# Mutations at an antibody interface with a YlxR domain-containing protein

The surface covered by the antibody Fv comprised a helix near the target's C-terminus, the tail beyond it, and a neighboring strand and loop edged with lysines. The target was a YlxR domain-containing protein from Bacilli. All structures and effects described here were predicted, and none rests on a binding measurement.

Target sequence: MKKRKIPMRKSVVSGEMKPKKELVRITRSKEGEVALDPTGKLPGRGAYVDLDPAEVQKAWDKKILDRVLETKLSDEFYQELLDYVTHQKARKELFGDGK

Starting antibody: VH: EVQLVESGGGLVQPGGSLRLSCATSGYTFSDYEIHWMRQAPGKGLEWVAGIIVEDGKISHNQRFMDRFTISVDKSTSTAYMQMNSLRAEDTAVYYCARTGDGDSDDTGGNFVVWGQGTLVTVSS VL: DIQMTQSPSSLSASVGDRVTITCRASQDIKKFLNWYQQKPGKAPKLLIYYARYLDSGVPSRFSGSGSGTDYTLTISSLQPEDFATYYCQQEDIVSSTFGQGTKVEIK

Folding the sequences together gives this model.
């Protein structure tokens, strides 16, 4: 049996170590631009959040990403992140069911 | 290097059947989705179906779901599309594509890595 | 069923021109919209995902924008290698739809 090491990252919201595929990365570039980075390929300082709308809402309510990335994130960005995570969670649960 | 290679295309008569293969390499097959698209000569892209390899869950374009089925074989890291009751309008290049990029990221729904395509010609 | 309509179907442009292609969805797709470039005889290549983020290695002259039902791909200064057909694609939870394509030709 071959063991495959799954990359693990810490959620800045839950504090739990999770496989990267259960998280979404948010980056701040050297120029200060904040971006959703679902592929993990963007350069810059990164933070991982759970692919869970409740955890994203908690991050928004407490401005967790602002502290972690050391910059102010707009409500528009938090809404974008919430929409993204909601969609991705729905895909994992409903793909094949809705036709 | 991540690679997808389609095969199994060719000339077939109307009403016939054909099975396409998508051989994958260079990544962990179960971590990503595989989708099939087609492109008729001189026409645009059309999504046919997709499968979440880990779960085996499949979504279809309703236009094709009675004639085309997709599957995977995890042991050979290969996806398949079985096409039945073929018609002239099914003449197209058929592509497989993998979703997602980076280390096991599940971005789902965007098609990052494509094969080069396999031509299916349905002609009497 | 979500329909995607691209405008224009084709355009002619010169190297250095600013090119704008639009894509309209039949309903709100909440920025789940991707852009692809395709050259003759080749598979499509992802350019932009989630309306505005460039895929790795895509030149910065490409940009995406939009929300709701209206989305735009812009090439700020067209280069010789950019003559191609461009497709938008929406990614619904359980389905996917492409626009009909926009062919960008040399003037």
């Amino acid at each position: 049996m071959k063991k495959r090491k799954i990359p693990m990252r810490k959620s800045v919201v839950s504090g739990e170590m999770k496989p990267k595929k259960e998280l979404v990365r948010i980056t701040r570039s050297k120029e200060g631009e904040v971006a959703l980075d679902p592929t993990g390929k963007l350069p810059g300082r990164g933070a991982y959040v759970d692919l869970d709308p409740a955890e994203v809402q908690k991050a928004w309510d407490k401005k967790i990403l602002d502290r972690v990335l050391e910059t102010k994130l707009s409500d528009e960005f938090y809404q974008e992140l919430l929409d993204y995570v909601t969609h991705q969670k729905a895909r994992k649960e409903l793909f094949g069911d809705g036709k | 290097e991540v690679q997808l290679v389609e095969s199994g295309g060719g000339l077939v008569q109307p009403g016939g059947s054909l099975r396409l293969s998508c051989a994958t390499s260079g990544y962990t097959f179960s971590d990503y989705e595989i989708h099939w698209m087609r492109q008729a000569p001189g026409k645009g892209l059309e999504w046919v179906a997709g499968i979440i390899v880990e779960d085996g869950k499949i979504s279809h374009n309703q236009r094709f779901m009675d004639r085309f089925t997709i599957s995977v074989d995890k042991s050979t890291s290969t996806a398949y599309m079985q096409m039945n009751s073929l018609r002239a309008e099914d003449t197209a290049v058929y592509y497989c594509a993998r979703t997602g990029d980076g280390d096991s990221d599940d971005t789902g729904g965007n098609f990052v890595v494509w094969g080069q395509g396999t031509l299916v010609t349905v002609s009497s | 069923d979500i329909q995607m309509t691209q405008s224009p179907s084709s355009l002619s442009a010169s190297v250095g021109d600013r090119v704008t292609i639009t894509c309209r969805a039949s309903q709100d797709i909440k920025k789940f919209l991707n852009w692809y470039q395709q050259k003759p005889g080749k598979a499509p290549k992802l350019l932009i995902y989630y309306a505005r983020y460039l895929d790795s290695g895509v030149p910065s002259r490409f940009s995406g924008s939009g929300s709701g039902t209206d989305y735009t791909l812009t090439i700020s200064s067209l280069q010789p290698e950019d003559f191609a057909t461009y497709y938008c694609q929406q990614e619904d939870i359980v389905s996917s739809t492409f626009g009909q394509g926009t062919k960008v030709e040399i003037k």

Numbering runs sequentially along each chain, without an antibody numbering scheme. Residues marked heavy or light belong to the antibody, and all others to the target. Each trial was built on and compared with the current lead, initially the starting antibody.

## Trial 1

Heavy His35→Asn/Asp101→Gly with light Tyr53→Met was computed to be unfavorable. In the lead, heavy His35 lay against Phe95, heavy Asp101 formed a salt bridge with Lys41, and light Tyr53 rested on Leu36 and hydrogen-bonded to its backbone. The variant could not be placed reliably on the target, so its contacts were unknown.

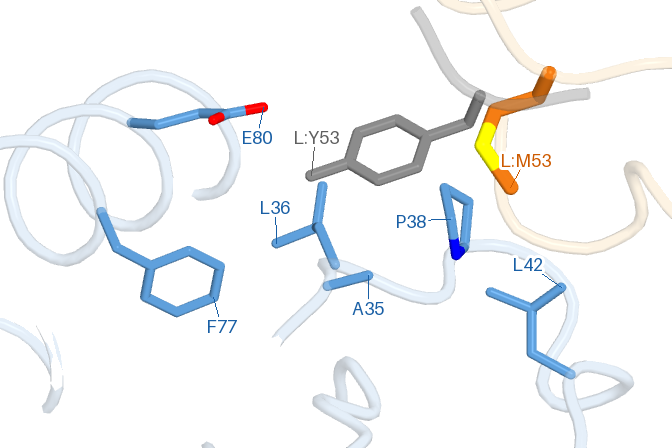
Light Tyr53→Met near Leu36, Pro38 and Leu42, with the old side chain gray, the new one orange and target residues blue. Dashes in these pictures mark polar contacts in a single prediction; the discussion ignores those that don't recur across predictions.

## Trial 2

Although it preserved both charges, heavy Lys57→Arg/Asp103→Glu was computed to be unfavorable. Heavy Lys57 in CDR-H2 had lain against Phe95, while heavy Asp103 in CDR-H3 only grazed Thr39. The larger replacements may have fitted poorly, but the modelled pose was too uncertain to tell.

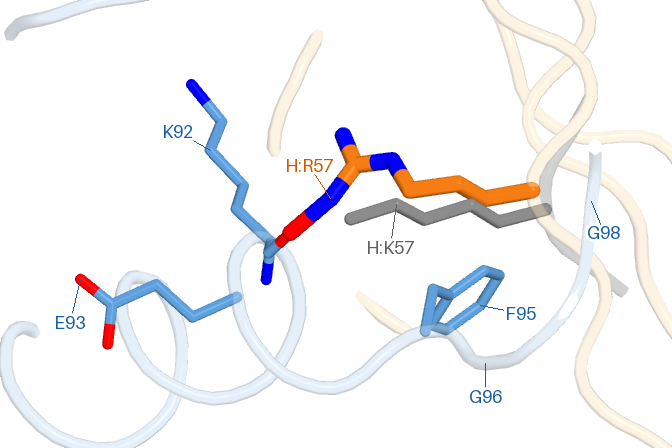
Heavy Lys57→Arg with Lys92, Phe95 and Gly96.

## Trial 3

The combination of heavy Glu33→Asn/Asp105→Asn and light Phe32→Leu was also computed to be unfavorable. It removed the charge that paired heavy Glu33 with Arg91 and the light Phe32 ring that covered Asp83, Tyr84 and His87. Heavy Asp105 had made only marginal contact. Either of the first two losses could have mattered, though no dependable pose emerged.

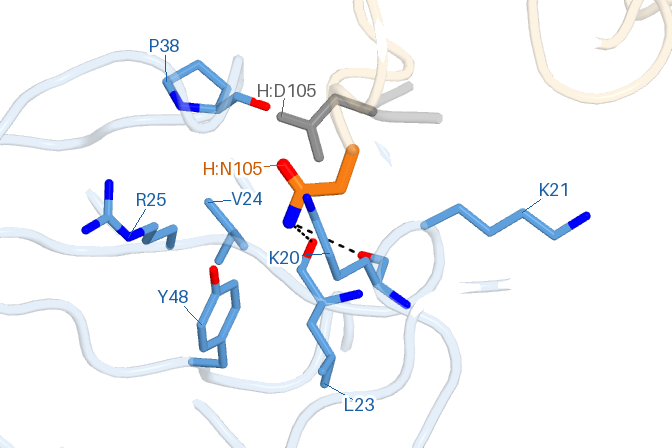
Heavy Asp105→Asn with Lys20, Lys21, Leu23 and Pro38.

## Trial 4

Light Tyr50→Thr/Tyr53→Ser was computed to be strongly unfavorable. These CDR-L2 tyrosines had together covered Leu36, Glu80 and Tyr84 and hydrogen-bonded to the target backbone. Short hydroxyl-bearing side chains probably could not span the same surface, although the variant's placement was unresolved.

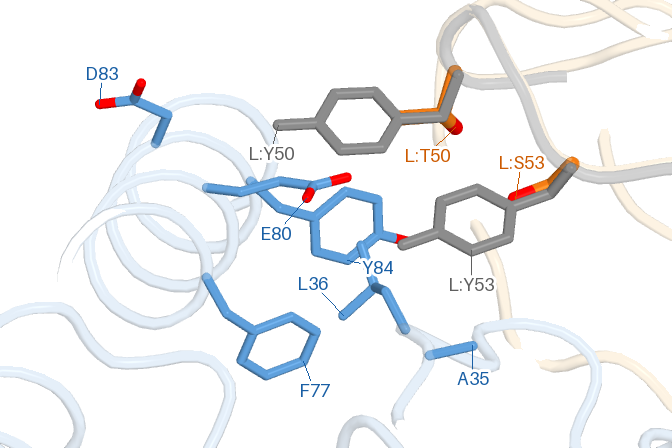
Light Tyr50→Thr/Tyr53→Ser with Leu36, Glu80 and Tyr84.

## Trial 5

For heavy Ser59→Phe/Gly102→Ile/Asp105→Glu, the computed effect was strongly unfavorable. Heavy Ser59 had touched Phe95 and hydrogen-bonded to the Gly96 backbone, and the other two residues had skimmed the region around Thr39 and Lys41. Every replacement added bulk, which suggested crowding, but there was no trustworthy pose to confirm it.

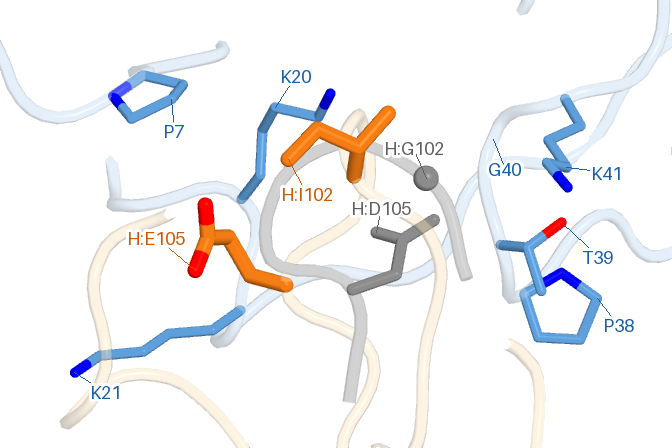
Heavy Gly102→Ile/Asp105→Glu with Lys20, Thr39, Gly40 and Lys41.

## Trial 6

Heavy Asp101→Thr/Asp105→Ser was computed to be favorable and became the current lead. Heavy Thr101 gave up the Lys41 salt bridge and only brushed Thr39, whereas heavy Ser105 settled against Lys21 and Leu23. Heavy Ser104 and heavy Thr107 gained hydrogen bonds to the Pro38 backbone and Arg91, respectively, while light Tyr53 lost its bond to Leu36. Small neutral residues may have let the acidic CDR-H3 loop seat more closely, even beside lysines.

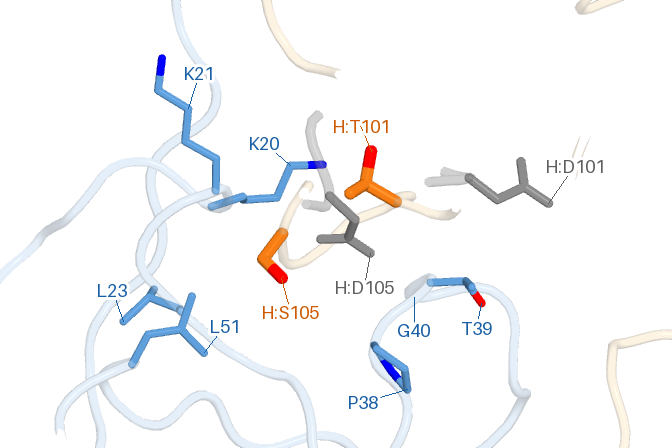
Heavy Asp101→Thr/Asp105→Ser with Lys21, Leu23, Pro38 and Thr39.

## Trial 7

Heavy Thr107→Leu with light Lys31→Phe was computed to be favorable, and both were carried forward. Heavy Leu107 kept the backbone hydrogen bond to Arg91. In CDR-L1, light Phe31 exchanged a salt bridge with Glu80 for ring contact across Glu80, Asp83 and Tyr84. Light Lys30 came against Asp83, and light Tyr50 lost its contact with Glu80. Broader coverage of the helix may have outweighed an exposed ion pair, but neither mutation was tested alone.

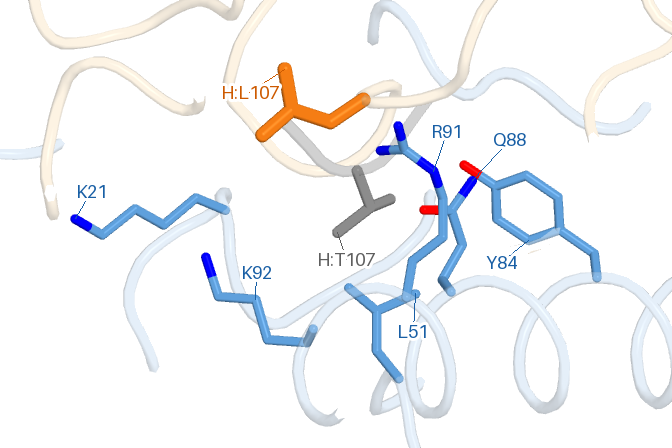
Heavy Thr107→Leu with Tyr84, Gln88, Arg91 and Lys92.

## Trial 8

The effect of heavy Ile52→Tyr/Ser59→Ile with light Ile93→Tyr was computed to be unfavorable. Both heavy-chain replacements still met Phe95, but the salt bridge from heavy Glu54 to Lys21 disappeared. Light Tyr93 retained His87 and Ala90 while losing the isoleucine's contacts with Arg91 and Leu94. Despite new contacts nearby, the larger ring seemed less suited to this stretch of helix than a compact aliphatic group.

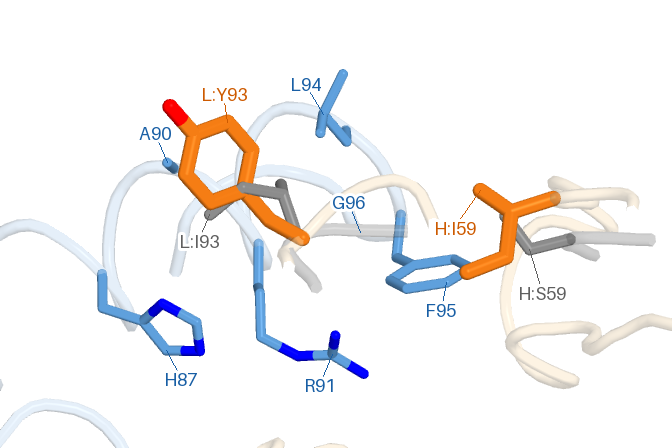
Light Ile93→Tyr and heavy Ser59→Ile with His87, Arg91, Leu94 and Phe95.

## Trial 9

Heavy Gly50→Met/Ser104→Ile with light Tyr49→Ile was computed to be unfavorable. Neither new heavy-chain residue engaged the target consistently, and light Ile49, in the framework, simply kept the contact with Pro38. Heavy Ser59 left Phe95, and heavy Glu54 lost its pairing with Lys21. The added hydrophobic bulk apparently found nothing to cover and may have displaced its neighbors.

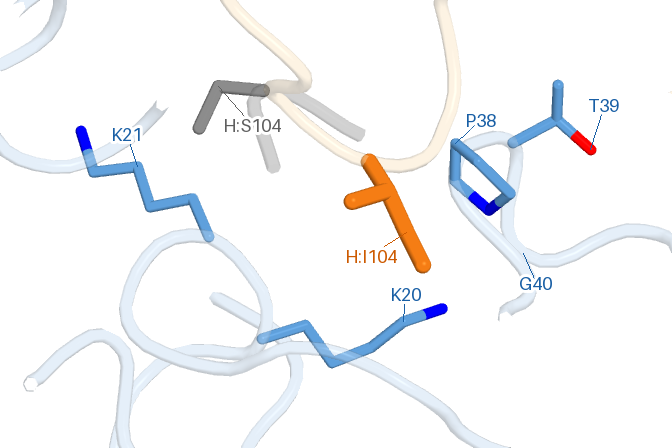
Heavy Ser104→Ile with Lys20, Lys21, Pro38 and Thr39.

## Trial 10

Heavy Ser105→Gly/Gly108→Ser was computed to be roughly neutral, and the lead was retained. Heavy Gly105 lost the serine's close contact with Lys21 and its hydrogen bond to the Leu23 backbone, while heavy Ser108 merely grazed Gln88 and Arg91. A new bond from heavy Ser104 to the Arg25 backbone may have compensated.

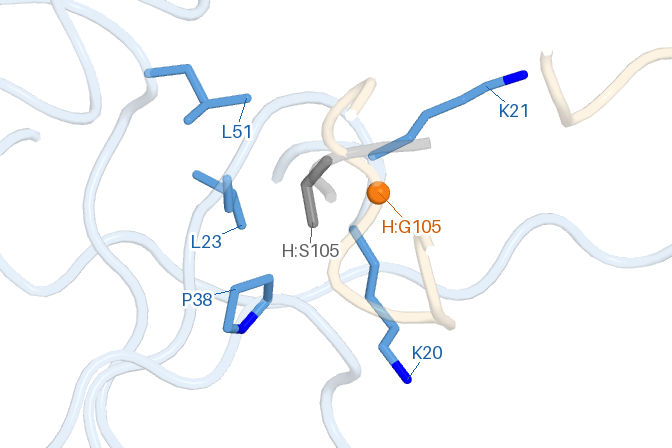
Heavy Ser105→Gly with Lys20, Lys21 and Leu23.

## Trial 11

Little computed change followed heavy Ile51→Val/Ser59→Gly, which was not adopted. Heavy position 51 remained peripheral to Phe95, and heavy Gly59 touched that ring more lightly than serine had. Heavy Lys57 gained a hydrogen bond to the Lys92 backbone as light Ile93 lost one to Arg91. The serine side chain thus appeared dispensable in this setting.

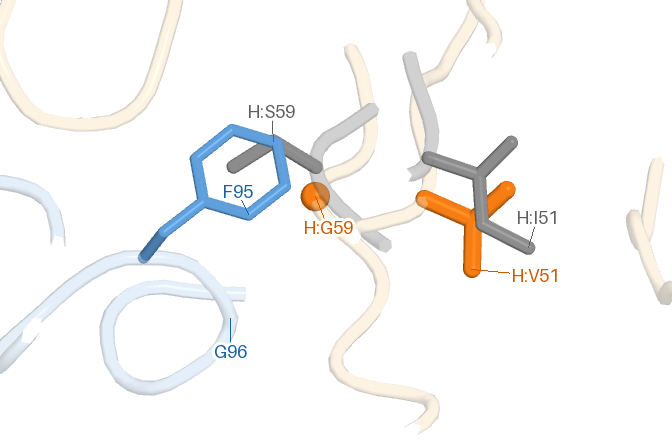
Heavy Ile51→Val/Ser59→Gly with Phe95 and Gly96.

## Trial 12

Heavy Gly102→Ala with light Asp92→Glu was computed to be unfavorable. The slight contact at heavy position 102 moved from Thr39 and Lys41 to Lys21, which heavy Ser105 no longer lay against. Light Glu92 gained a backbone hydrogen bond to His87 and light Val94 reached Arg91 and Phe95, but light Ile93 lost its Ala90 contact and Arg91 bond. Both CDR3 loops seemed to have shifted at a net cost.

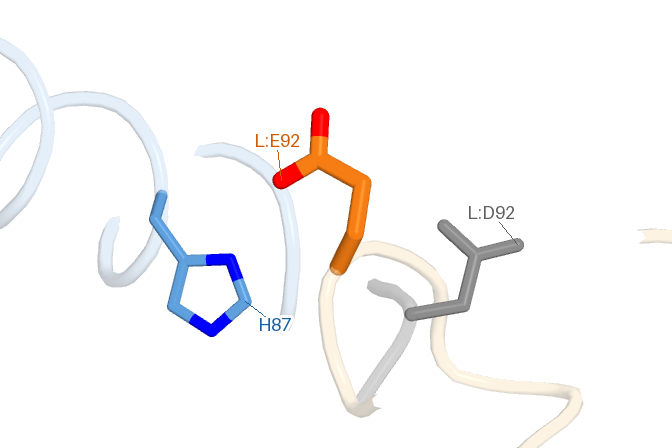
Light Asp92→Glu with His87.

## Trial 13

Combining heavy Ser30→Glu with light Lys30→Asn/Asp92→Glu was computed to be strongly unfavorable. Heavy position 30 stayed clear of the target, and light Glu92 again bonded to His87 through its backbone. Light Asn30 lost the lysine's contact with Asp83, and light Phe31 left Glu80. Removing a positive charge beside this acidic patch, while adding a negative one elsewhere, plausibly contributed.

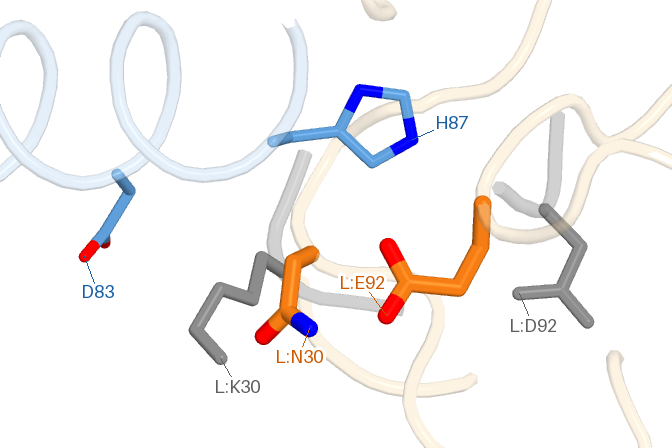
Light Lys30→Asn/Asp92→Glu with Asp83 and His87.

## Trial 14

Heavy Thr101→Asp with light Lys30→Tyr was likewise computed to be strongly unfavorable. The restored aspartate gave up the threonine's contact with Thr39 and approached Lys41 without re-forming the salt bridge. Light Tyr30 scarcely reached Asp83, and light Phe31 lost Asp83 and Tyr84. This fitted a preference for lysine at light position 30, although the heavy-chain reversion could also have been responsible.

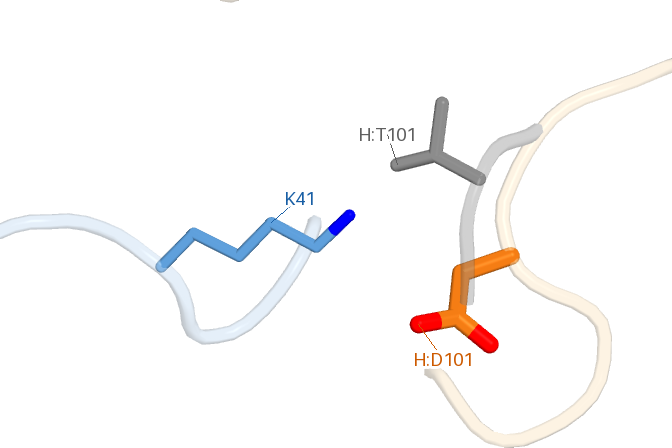
Heavy Thr101→Asp with Lys41, the old antibody overlaid on the new pose.

## Trial 15

Heavy Ser104→Gly/Gly108→Asp with light Glu91→Ile was computed to be favorable and became the current lead. Heavy Asp108 formed a salt bridge with Arg91, which glycine and serine had only grazed, and heavy Gly104 brushed Lys21. Light Ile91 hydrogen-bonded to His87 through its backbone, replacing the glutamate's side-chain bond. Light Lys30 gained a salt bridge with Asp83, although light Phe31 lost contact with Asp83 and Tyr84. Better charge pairing was a plausible explanation, but no mutation was isolated.

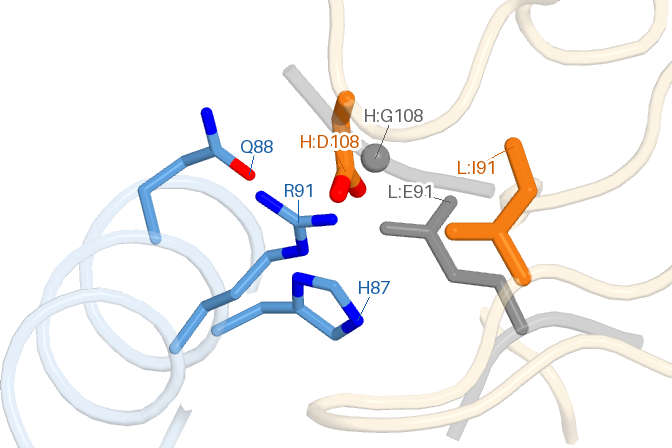
Heavy Gly108→Asp and light Glu91→Ile with His87, Gln88 and Arg91.

## Trial 16

Heavy Asp55→Asn/Ile58→Thr/Asp106→Asn was computed to make essentially no difference and was not kept. Neither aspartate had engaged the target closely, and neither asparagine did. Heavy Thr58 gained a backbone-to-backbone hydrogen bond with Gly96, but heavy Glu54 lost its Lys21 salt bridge, so gains and losses may have cancelled.

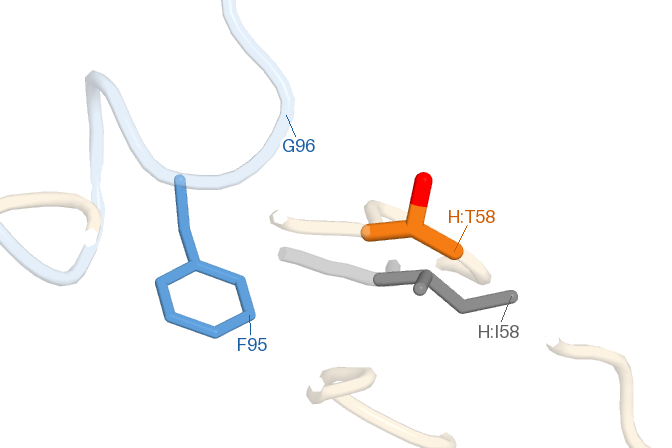
Heavy Ile58→Thr with Phe95 and Gly96.

## Final design and target preferences

The best design came from trial 15 and carried heavy Asp101→Thr/Ser104→Gly/Asp105→Ser/Thr107→Leu/Gly108→Asp and light Lys31→Phe/Glu91→Ile. It was computed to be far more favorable than the starting antibody, with a confidently modelled interface.

Final antibody: VH: EVQLVESGGGLVQPGGSLRLSCATSGYTFSDYEIHWMRQAPGKGLEWVAGIIVEDGKISHNQRFMDRFTISVDKSTSTAYMQMNSLRAEDTAVYYCARTGTGDGSDLDGNFVVWGQGTLVTVSS VL: DIQMTQSPSSLSASVGDRVTITCRASQDIKFFLNWYQQKPGKAPKLLIYYARYLDSGVPSRFSGSGSGTDYTLTISSLQPEDFATYYCQQIDIVSSTFGQGTKVEIK

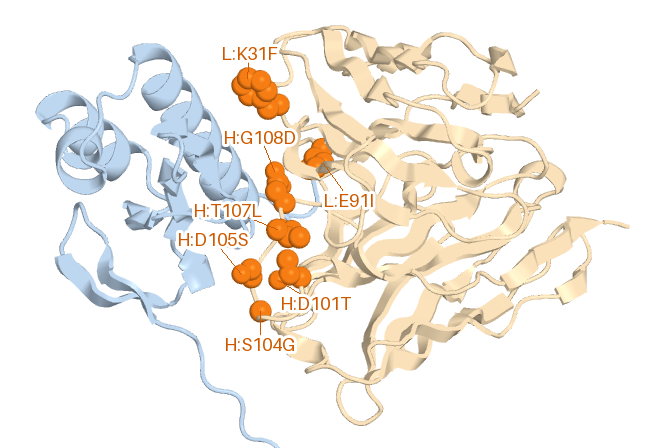
The whole final complex, with the target pale blue, the antibody pale orange and side chains that differ from the start shown as orange spheres.

The predictions favored charges placed opposite specific partners. Heavy Glu33 and heavy Asp108 paired with Arg91, while heavy Asp31, Glu54 and Asp103 met the target's Arg4, Lys21 and Lys20, respectively. On the acidic part of the helix, light Lys30 paired with Asp83 and light Arg52 with Glu80.

Between these charges, the models favored aromatic residues at light positions 31, 32, 50 and 53, covering Glu80, Tyr84, His87 and the surface from Leu36 to Leu42. Aliphatic light Ile93 and light Val94 suited the helix end at Ala90 and Leu94. Phe95 was enclosed by heavy His35, Ile52, Lys57 and Ser59. Small neutral residues were preferred at heavy positions 101, 104 and 105.

The predictions argued against shortening the CDR-L2 tyrosines, replacing light Lys30, lengthening light Asp92, or adding bulk around Phe95 and at heavy positions 102 and 104. Because mutations were always tested in combination, each single-position preference remained an inference.